Interviewer: Which surface of the target, prefoldin subunit 4, does this minibinder cover?

Target: MAATMKKAAAEDVNVTFEDQQKINKFARNTSRITELKEEIEVKKKQLQNLEDACDDIMLADDDCLMIPYQIGDVFISHSQEETQEMLEEAKKNLQEEIDALESRVESIQRVLADLKVQLYAKFGSNINLEADES

Starting binder: SSPYTRALRIYLALMEGNLKSLKKLVEENPMSPEKKEKMLDIIAGMKLLIRNVKLAAKESDLQKQKEKLKIYKEIFALANEDANEVIAQ

The predicted pose of the binder on its target:
Amino acid sequence: MAATMKKAAAEDVNVTFEDQQKINKFARNTSRITELKEEIEVKKKQLQNLEDACDDIMLADDDCLMIPYQIGDVFISHSQEETQEMLEEAKKNLQEEIDALESRVESIQRVLADLKVQLYAKFGSNINLEADES
Amino acid sequence: SSPYTRALRIYLALMEGNLKSLKKLVEENPMSPEKKEKMLDIIAGMKLLIRNVKLAAKESDLQKQKEKLKIYKEIFALANEDANEVIAQ
Repeated sequence: MAATMKKAAAEDVNVTFEDQQKINKFARNTSRITELKEEIEVKKKQLQNLEDACDDIMLADDDCLMIPYQIGDVFISHSQEETQEMLEEAKKNLQEEIDALESRVESIQRVLADLKVQLYAKFGSNINLEADES
Repeated sequence: SSPYTRALRIYLALMEGNLKSLKKLVEENPMSPEKKEKMLDIIAGMKLLIRNVKLAAKESDLQKQKEKLKIYKEIFALANEDANEVIAQ
């Protein structure tokens, strides 16, 4: 309680190792959110491309999708139904990835809000945690 | 310019130099995933500190500028101690 000597400077500032760890964690998680949001944007674009492909199959009529060809000893031929099933599964998997990333963003946002409250309580206007938002 | 502005600019140069060295250390040296995460945390904190120092160098209120200088010097010292401990492991 009575911090007598190590803080004999005239000011009442006391930065602790715990404060440093909170600063680091805030900065690191802010970077993580930026990276996650960029990844989400990329995946949402990919999902839109899959949705467009599904639409193209619906418009293209059945005859355009039956292209038999051979790779080695294996015939590769996909009916319209098989192609739609493959695309729907890909869409489902991609949506699940997006949902997981969005859940991580939300979790990190809660950590950041808590850290922001703590750091502003300690440092007030002496720390700026509002990056480009302002 | 104020003596606090000059001191802040000197610290900014030191911080930017240390940041460059830390980034290079992480990029060029294999380390455990745990050690790498600690170094990346310190690097992120140093970037935030640098941003605050740049803002403080523009502060017109000399008393606020003086107080910010004192706080940022302490944060910088602790960041360097943390980095040295991680490197030593």

Designer: Binder helices 2 and 3 cover the target helix from Phe17 to Arg32, the loop before it, and a stretch from Phe123 into the C-terminal loop. All structures and binding outcomes here are predictions, with no measurements behind them.

Interviewer: What does K68M do in helix 3?

Designer: The ranking holds level, so the parent, our best design so far, stays. Methionine rests against target Asn126 as lysine does, and binder Lys64 gains a hydrogen bond to target Ser125 without evident benefit.

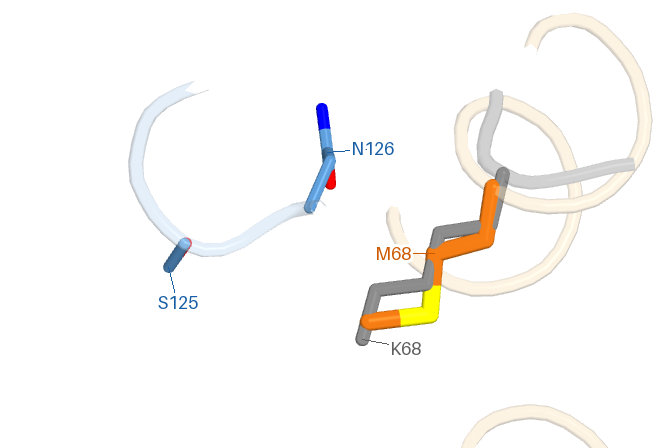
K68M beside target Ser125 and Asn126, with the old side chain gray, the new orange and target residues blue. Each close-up shows one of several predicted models, with close polar atoms joined by dashes; some don't hold up in repeat predictions, and the text doesn't count them.

Interviewer: And its neighbor, E67I?

Designer: That ranks better and becomes the parent. Glutamate only grazes target Asn126, whereas isoleucine lies against target Ala10 and Glu11, probably burying more surface. Binder Lys70 also gains hydrogen bonds to that loop.

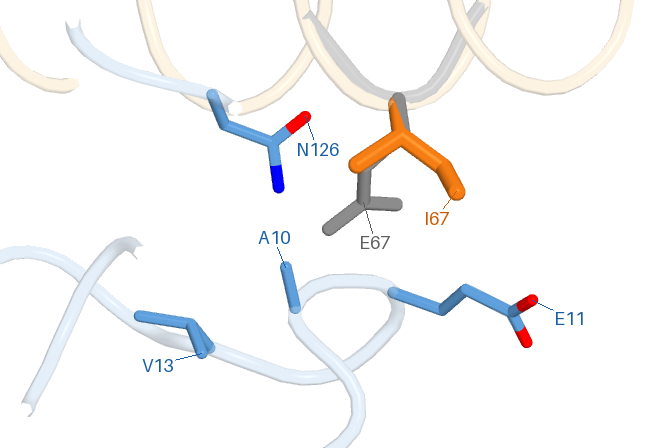
E67I with target Ala10, Glu11, Val13 and Asn126.

Interviewer: What about R51K/E74Q/I75L, across helices 2 and 3?

Designer: It is predicted to bind more tightly, and all three carry forward. Lys51 replaces arginine's glancing contacts with a hydrogen bond to target Glu130's backbone. Gln74 keeps the bond to target Val15's backbone and adds Val13's, plausibly because an amide both donates and accepts. Leu75 touches target Gln20 as well as Val15 and Ile23, though binder Lys70 loses its bonds. No mutation can take sole credit.

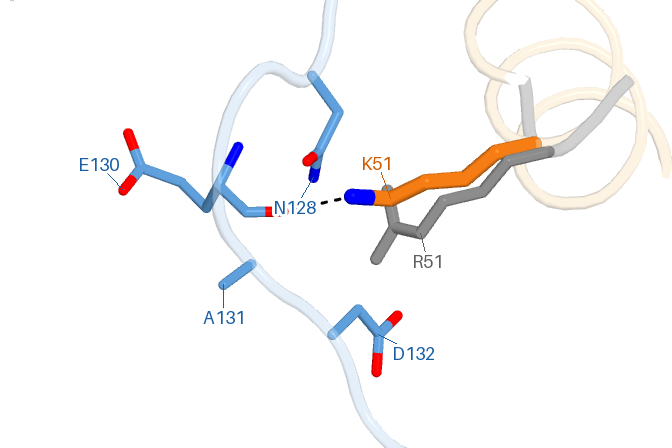
R51K with target Asn128, Glu130, Ala131 and Asp132.

Interviewer: How does N52L/I71Y/L75V fare?

Designer: It ranks far worse, with no reliable placement on the target. Leucine cannot replicate a side-chain hydrogen bond from Asn52 to target Asn128's backbone, and resizing binder positions 71 and 75 may spoil their hydrophobic fit.

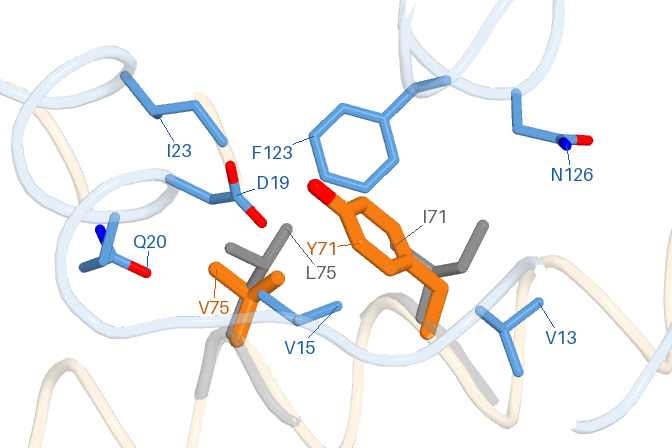
I71Y/L75V overlaid on the parent's pose, near target Val13, Val15, Ile23 and Phe123.

Interviewer: And A13G/K70S/A79S, in helices 1 and 3?

Designer: The predicted effect is positive, making this the parent. Gly13, like the alanine, has no lasting contact, Ser70 brushes target Asp12, and position 79 still skims target Gln20. Binder Ile71 gains contact with target Val15, but the mutated residues' contacts explain little.

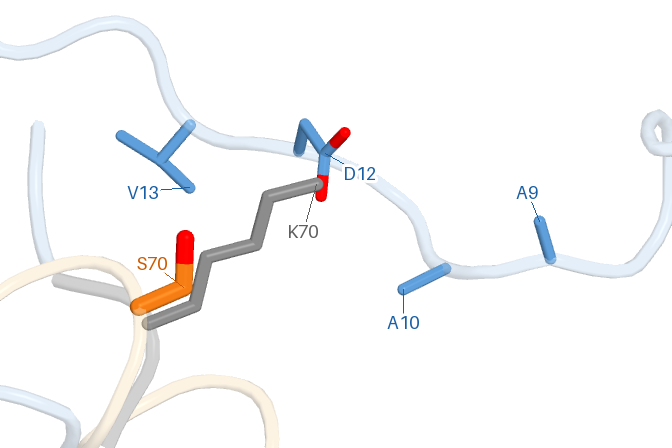
K70S with target Ala9, Ala10, Asp12 and Val13.

Interviewer: What comes of S70E/I71Y/Q74Y?

Designer: This is expected to be a much weaker binder. Glu70 meets target Val13, Tyr71 keeps isoleucine's partners, and Tyr74 reaches target Met5, Lys6 and Ala9. But Gln74's bonds to the target backbone vanish, and extra packing apparently fails to compensate.

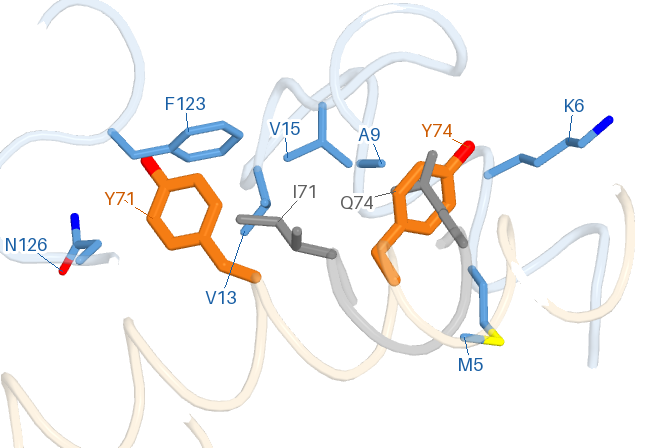
I71Y/Q74Y with target Met5, Lys6, Ala9, Val15 and Phe123.

Interviewer: Staying in helix 3, K68R/Y72E/Q74N?

Designer: It ranks far worse, and its binding position is uncertain. Glutamate may forfeit Tyr72's bond to target Asn126's backbone, while Asn74 may be too short to bridge target Val13 and Val15.

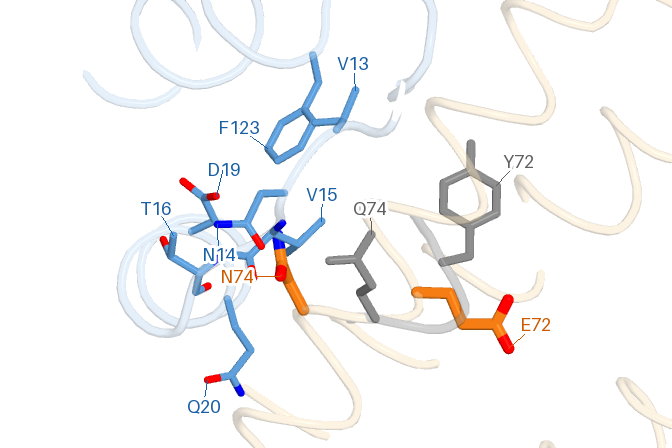
Y72E/Q74N overlaid on the parent's pose, near target Val13, Val15 and Phe123.

Interviewer: Does A44E in helix 2 matter?

Designer: The predicted effect is neutral, and the parent stays. Glutamate keeps alanine's contacts with target Ala27 and Arg28 and adds Ser31, suggesting spare room.

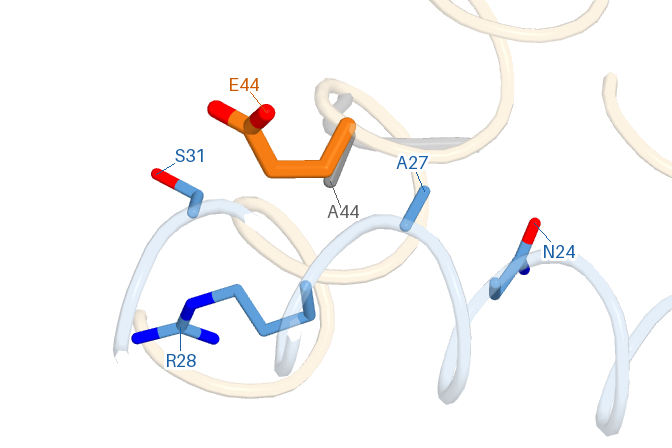
A44E with target Asn24, Ala27, Arg28 and Ser31.

Interviewer: And D82E, late in helix 3?

Designer: It ranks alongside the parent and is not kept. The longer acid retains target Phe17, Gln20 and Gln21 and adds a hydrogen bond to Asn24, perhaps offset by its greater flexibility.

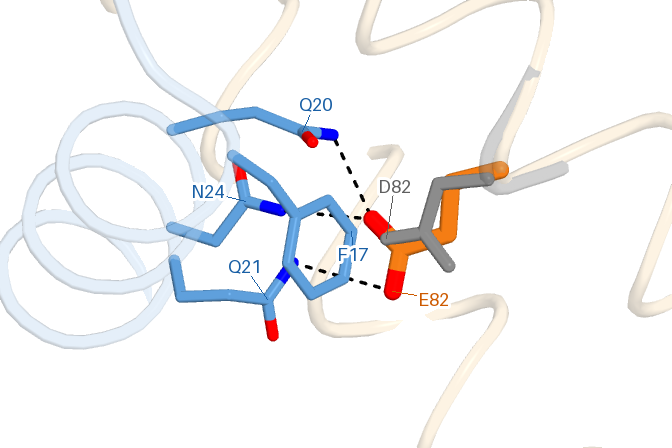
D82E with target Phe17, Gln20, Gln21 and Asn24.

Interviewer: What happens with L48D/K51A/L75A?

Designer: It is predicted to destabilize the complex greatly, and no dependable arrangement emerges. Asp48 puts charge where leucine covers target Ala27, while the alanines remove side chains reaching target Glu130, Val15 and Ile23. Any of these could contribute.

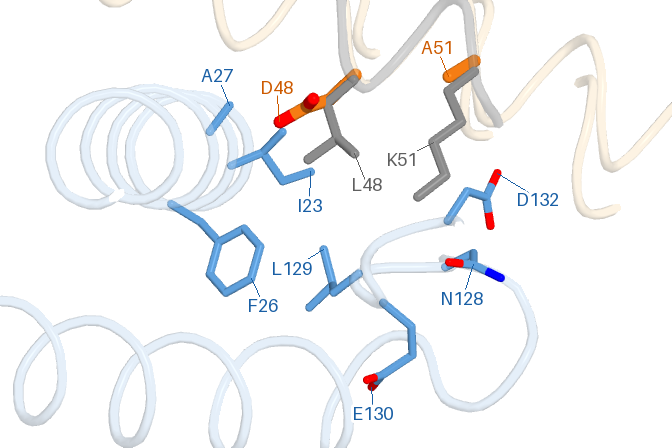
L48D/K51A overlaid on the parent's pose, near target Phe26, Ala27 and Glu130.

Interviewer: How about A44W/I71S/Q74S?

Designer: The predicted effect is strongly negative, and the binder shifts. Trp44 adds target Ser31, but Ser71 only brushes target Val15 and Phe123, and Ser74 lacks glutamine's bonds to the backbone. Both serines seem too small.

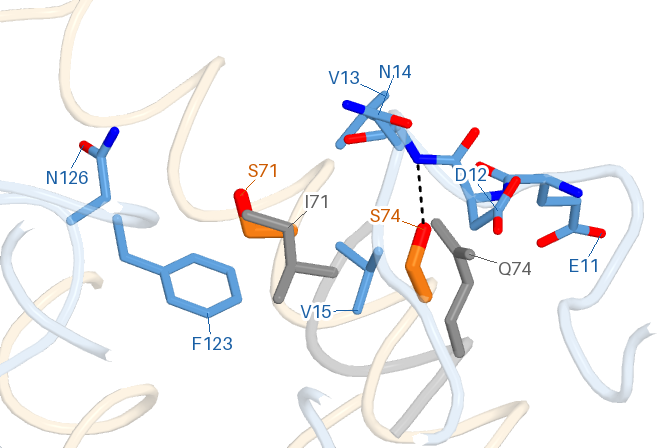
I71S/Q74S with target Val13, Val15, Phe123 and Asn126.

Interviewer: And E16Q/Q63K/L75I?

Designer: Its rank is essentially unchanged, so the parent stands. Binder positions 16 and 63 remain off the interface. Ile75 holds target Val15 and Ile23 but loses Gln20, which appears tolerable.

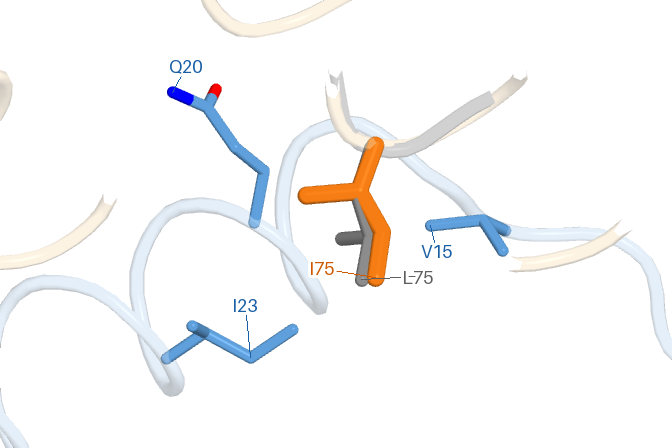
L75I with target Val15, Gln20 and Ile23.

Interviewer: Where does Y72V/Q74H/L75W land?

Designer: It is predicted to bind far more weakly. Val72 loses the bond to target Asn126, and His74 bonds to target Val13 but no longer Val15. Trp75 trades target Val15 and Gln20 for Ile127, perhaps being too bulky for leucine's place.

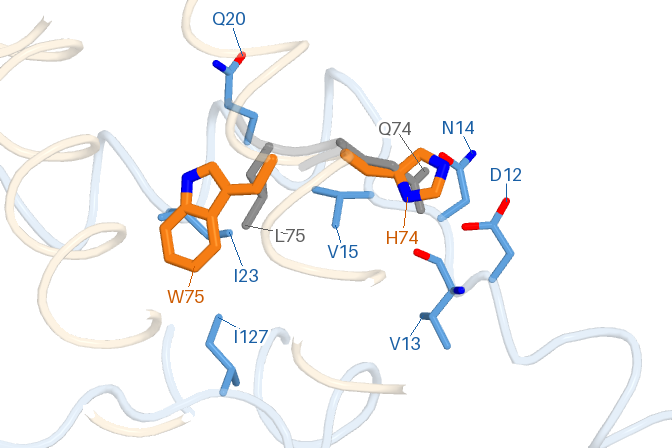
Q74H/L75W with target Val13, Val15, Ile23 and Ile127.

Interviewer: What of I71R/Q74K/L78I?

Designer: That design ranks worse. Arg71 and Lys74 both form salt bridges with target Asp12, and Ile78 keeps leucine's partners. Yet position 74's backbone bonds and position 71's contact with target Asn126 disappear, so charge pairing looks a poor exchange.

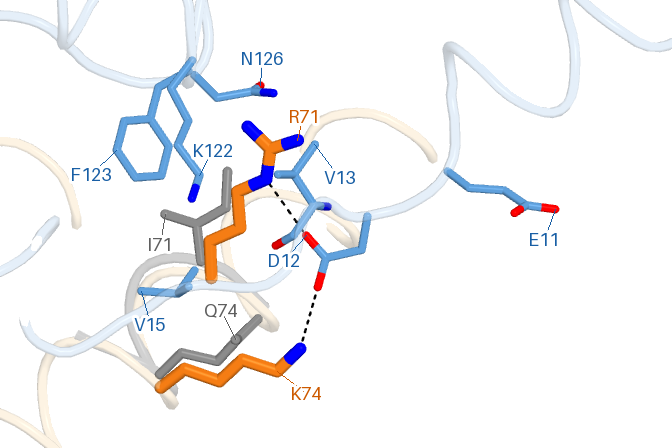
I71R/Q74K with target Asp12, Val13, Val15 and Phe123.

Interviewer: And L25F/L75I/N80P?

Designer: A weaker binder is expected. Binder positions 25 and 80 have no persistent target contact before or after, and Ile75 again loses target Gln20. Since L75I is tolerated in other company, I suspect proline disturbs helix 3 or phenylalanine crowds helix 1.

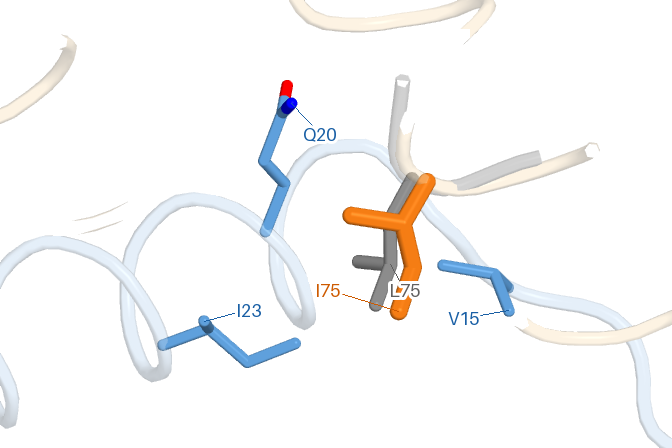
L75I beside target Val15, Gln20 and Ile23.

Interviewer: What does E37D do in helix 2?

Designer: Predicted binding is about the same, and the mutation is dropped. The shorter acid preserves the salt bridges to target Arg28 and Arg32, suggesting either length serves.

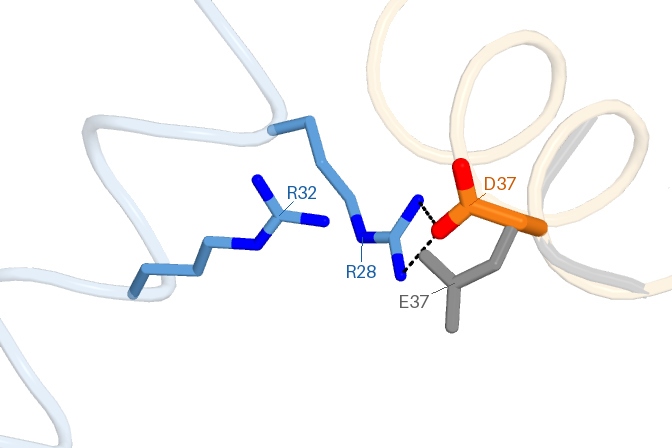
E37D with target Arg28 and Arg32.

Interviewer: Which design is best overall?

Designer: The one carrying A13G/R51K/E67I/K70S/E74Q/I75L/A79S, which ranks far better than the start and has a confidently predicted interface.

Its sequence: SSPYTRALRIYLGLMEGNLKSLKKLVEENPMSPEKKEKMLDIIAGMKLLIKNVKLAAKESDLQKQKIKLSIYKQLFALSNEDANEVIAQ

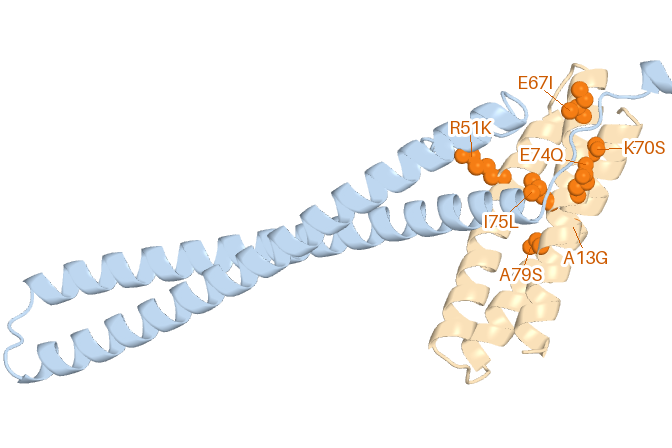
The final complex, with the target pale blue, the binder pale orange and side chains that differ from the start as orange spheres.

Interviewer: So what does this target want from a binder?

Designer: The predictions favor medium-sized aliphatic side chains at binder positions 71, 75 and 78, covering target Val13, Val15, Phe17, Ile23 and Phe123. Isoleucine is preferred to glutamate at 67, although its contacts do not persist in the final model.

They also favor hydrogen bonds to the backbone of the target's loops: binder Gln74 to Val13 and Val15, Tyr72 to Asn126, Asn52 to Asn128, and Lys51 to Glu130. Along the target helix, binder Leu48 covers Ala27, acids at binder positions 37 and 41 meet the arginines, and either acid at 82 suits the glutamines.

They disfavor shrinking or charging the hydrophobic positions, crowding them with aromatics, replacing Gln74, and putting proline in helix 3. Those warnings all come from combined mutations, so each is an inference.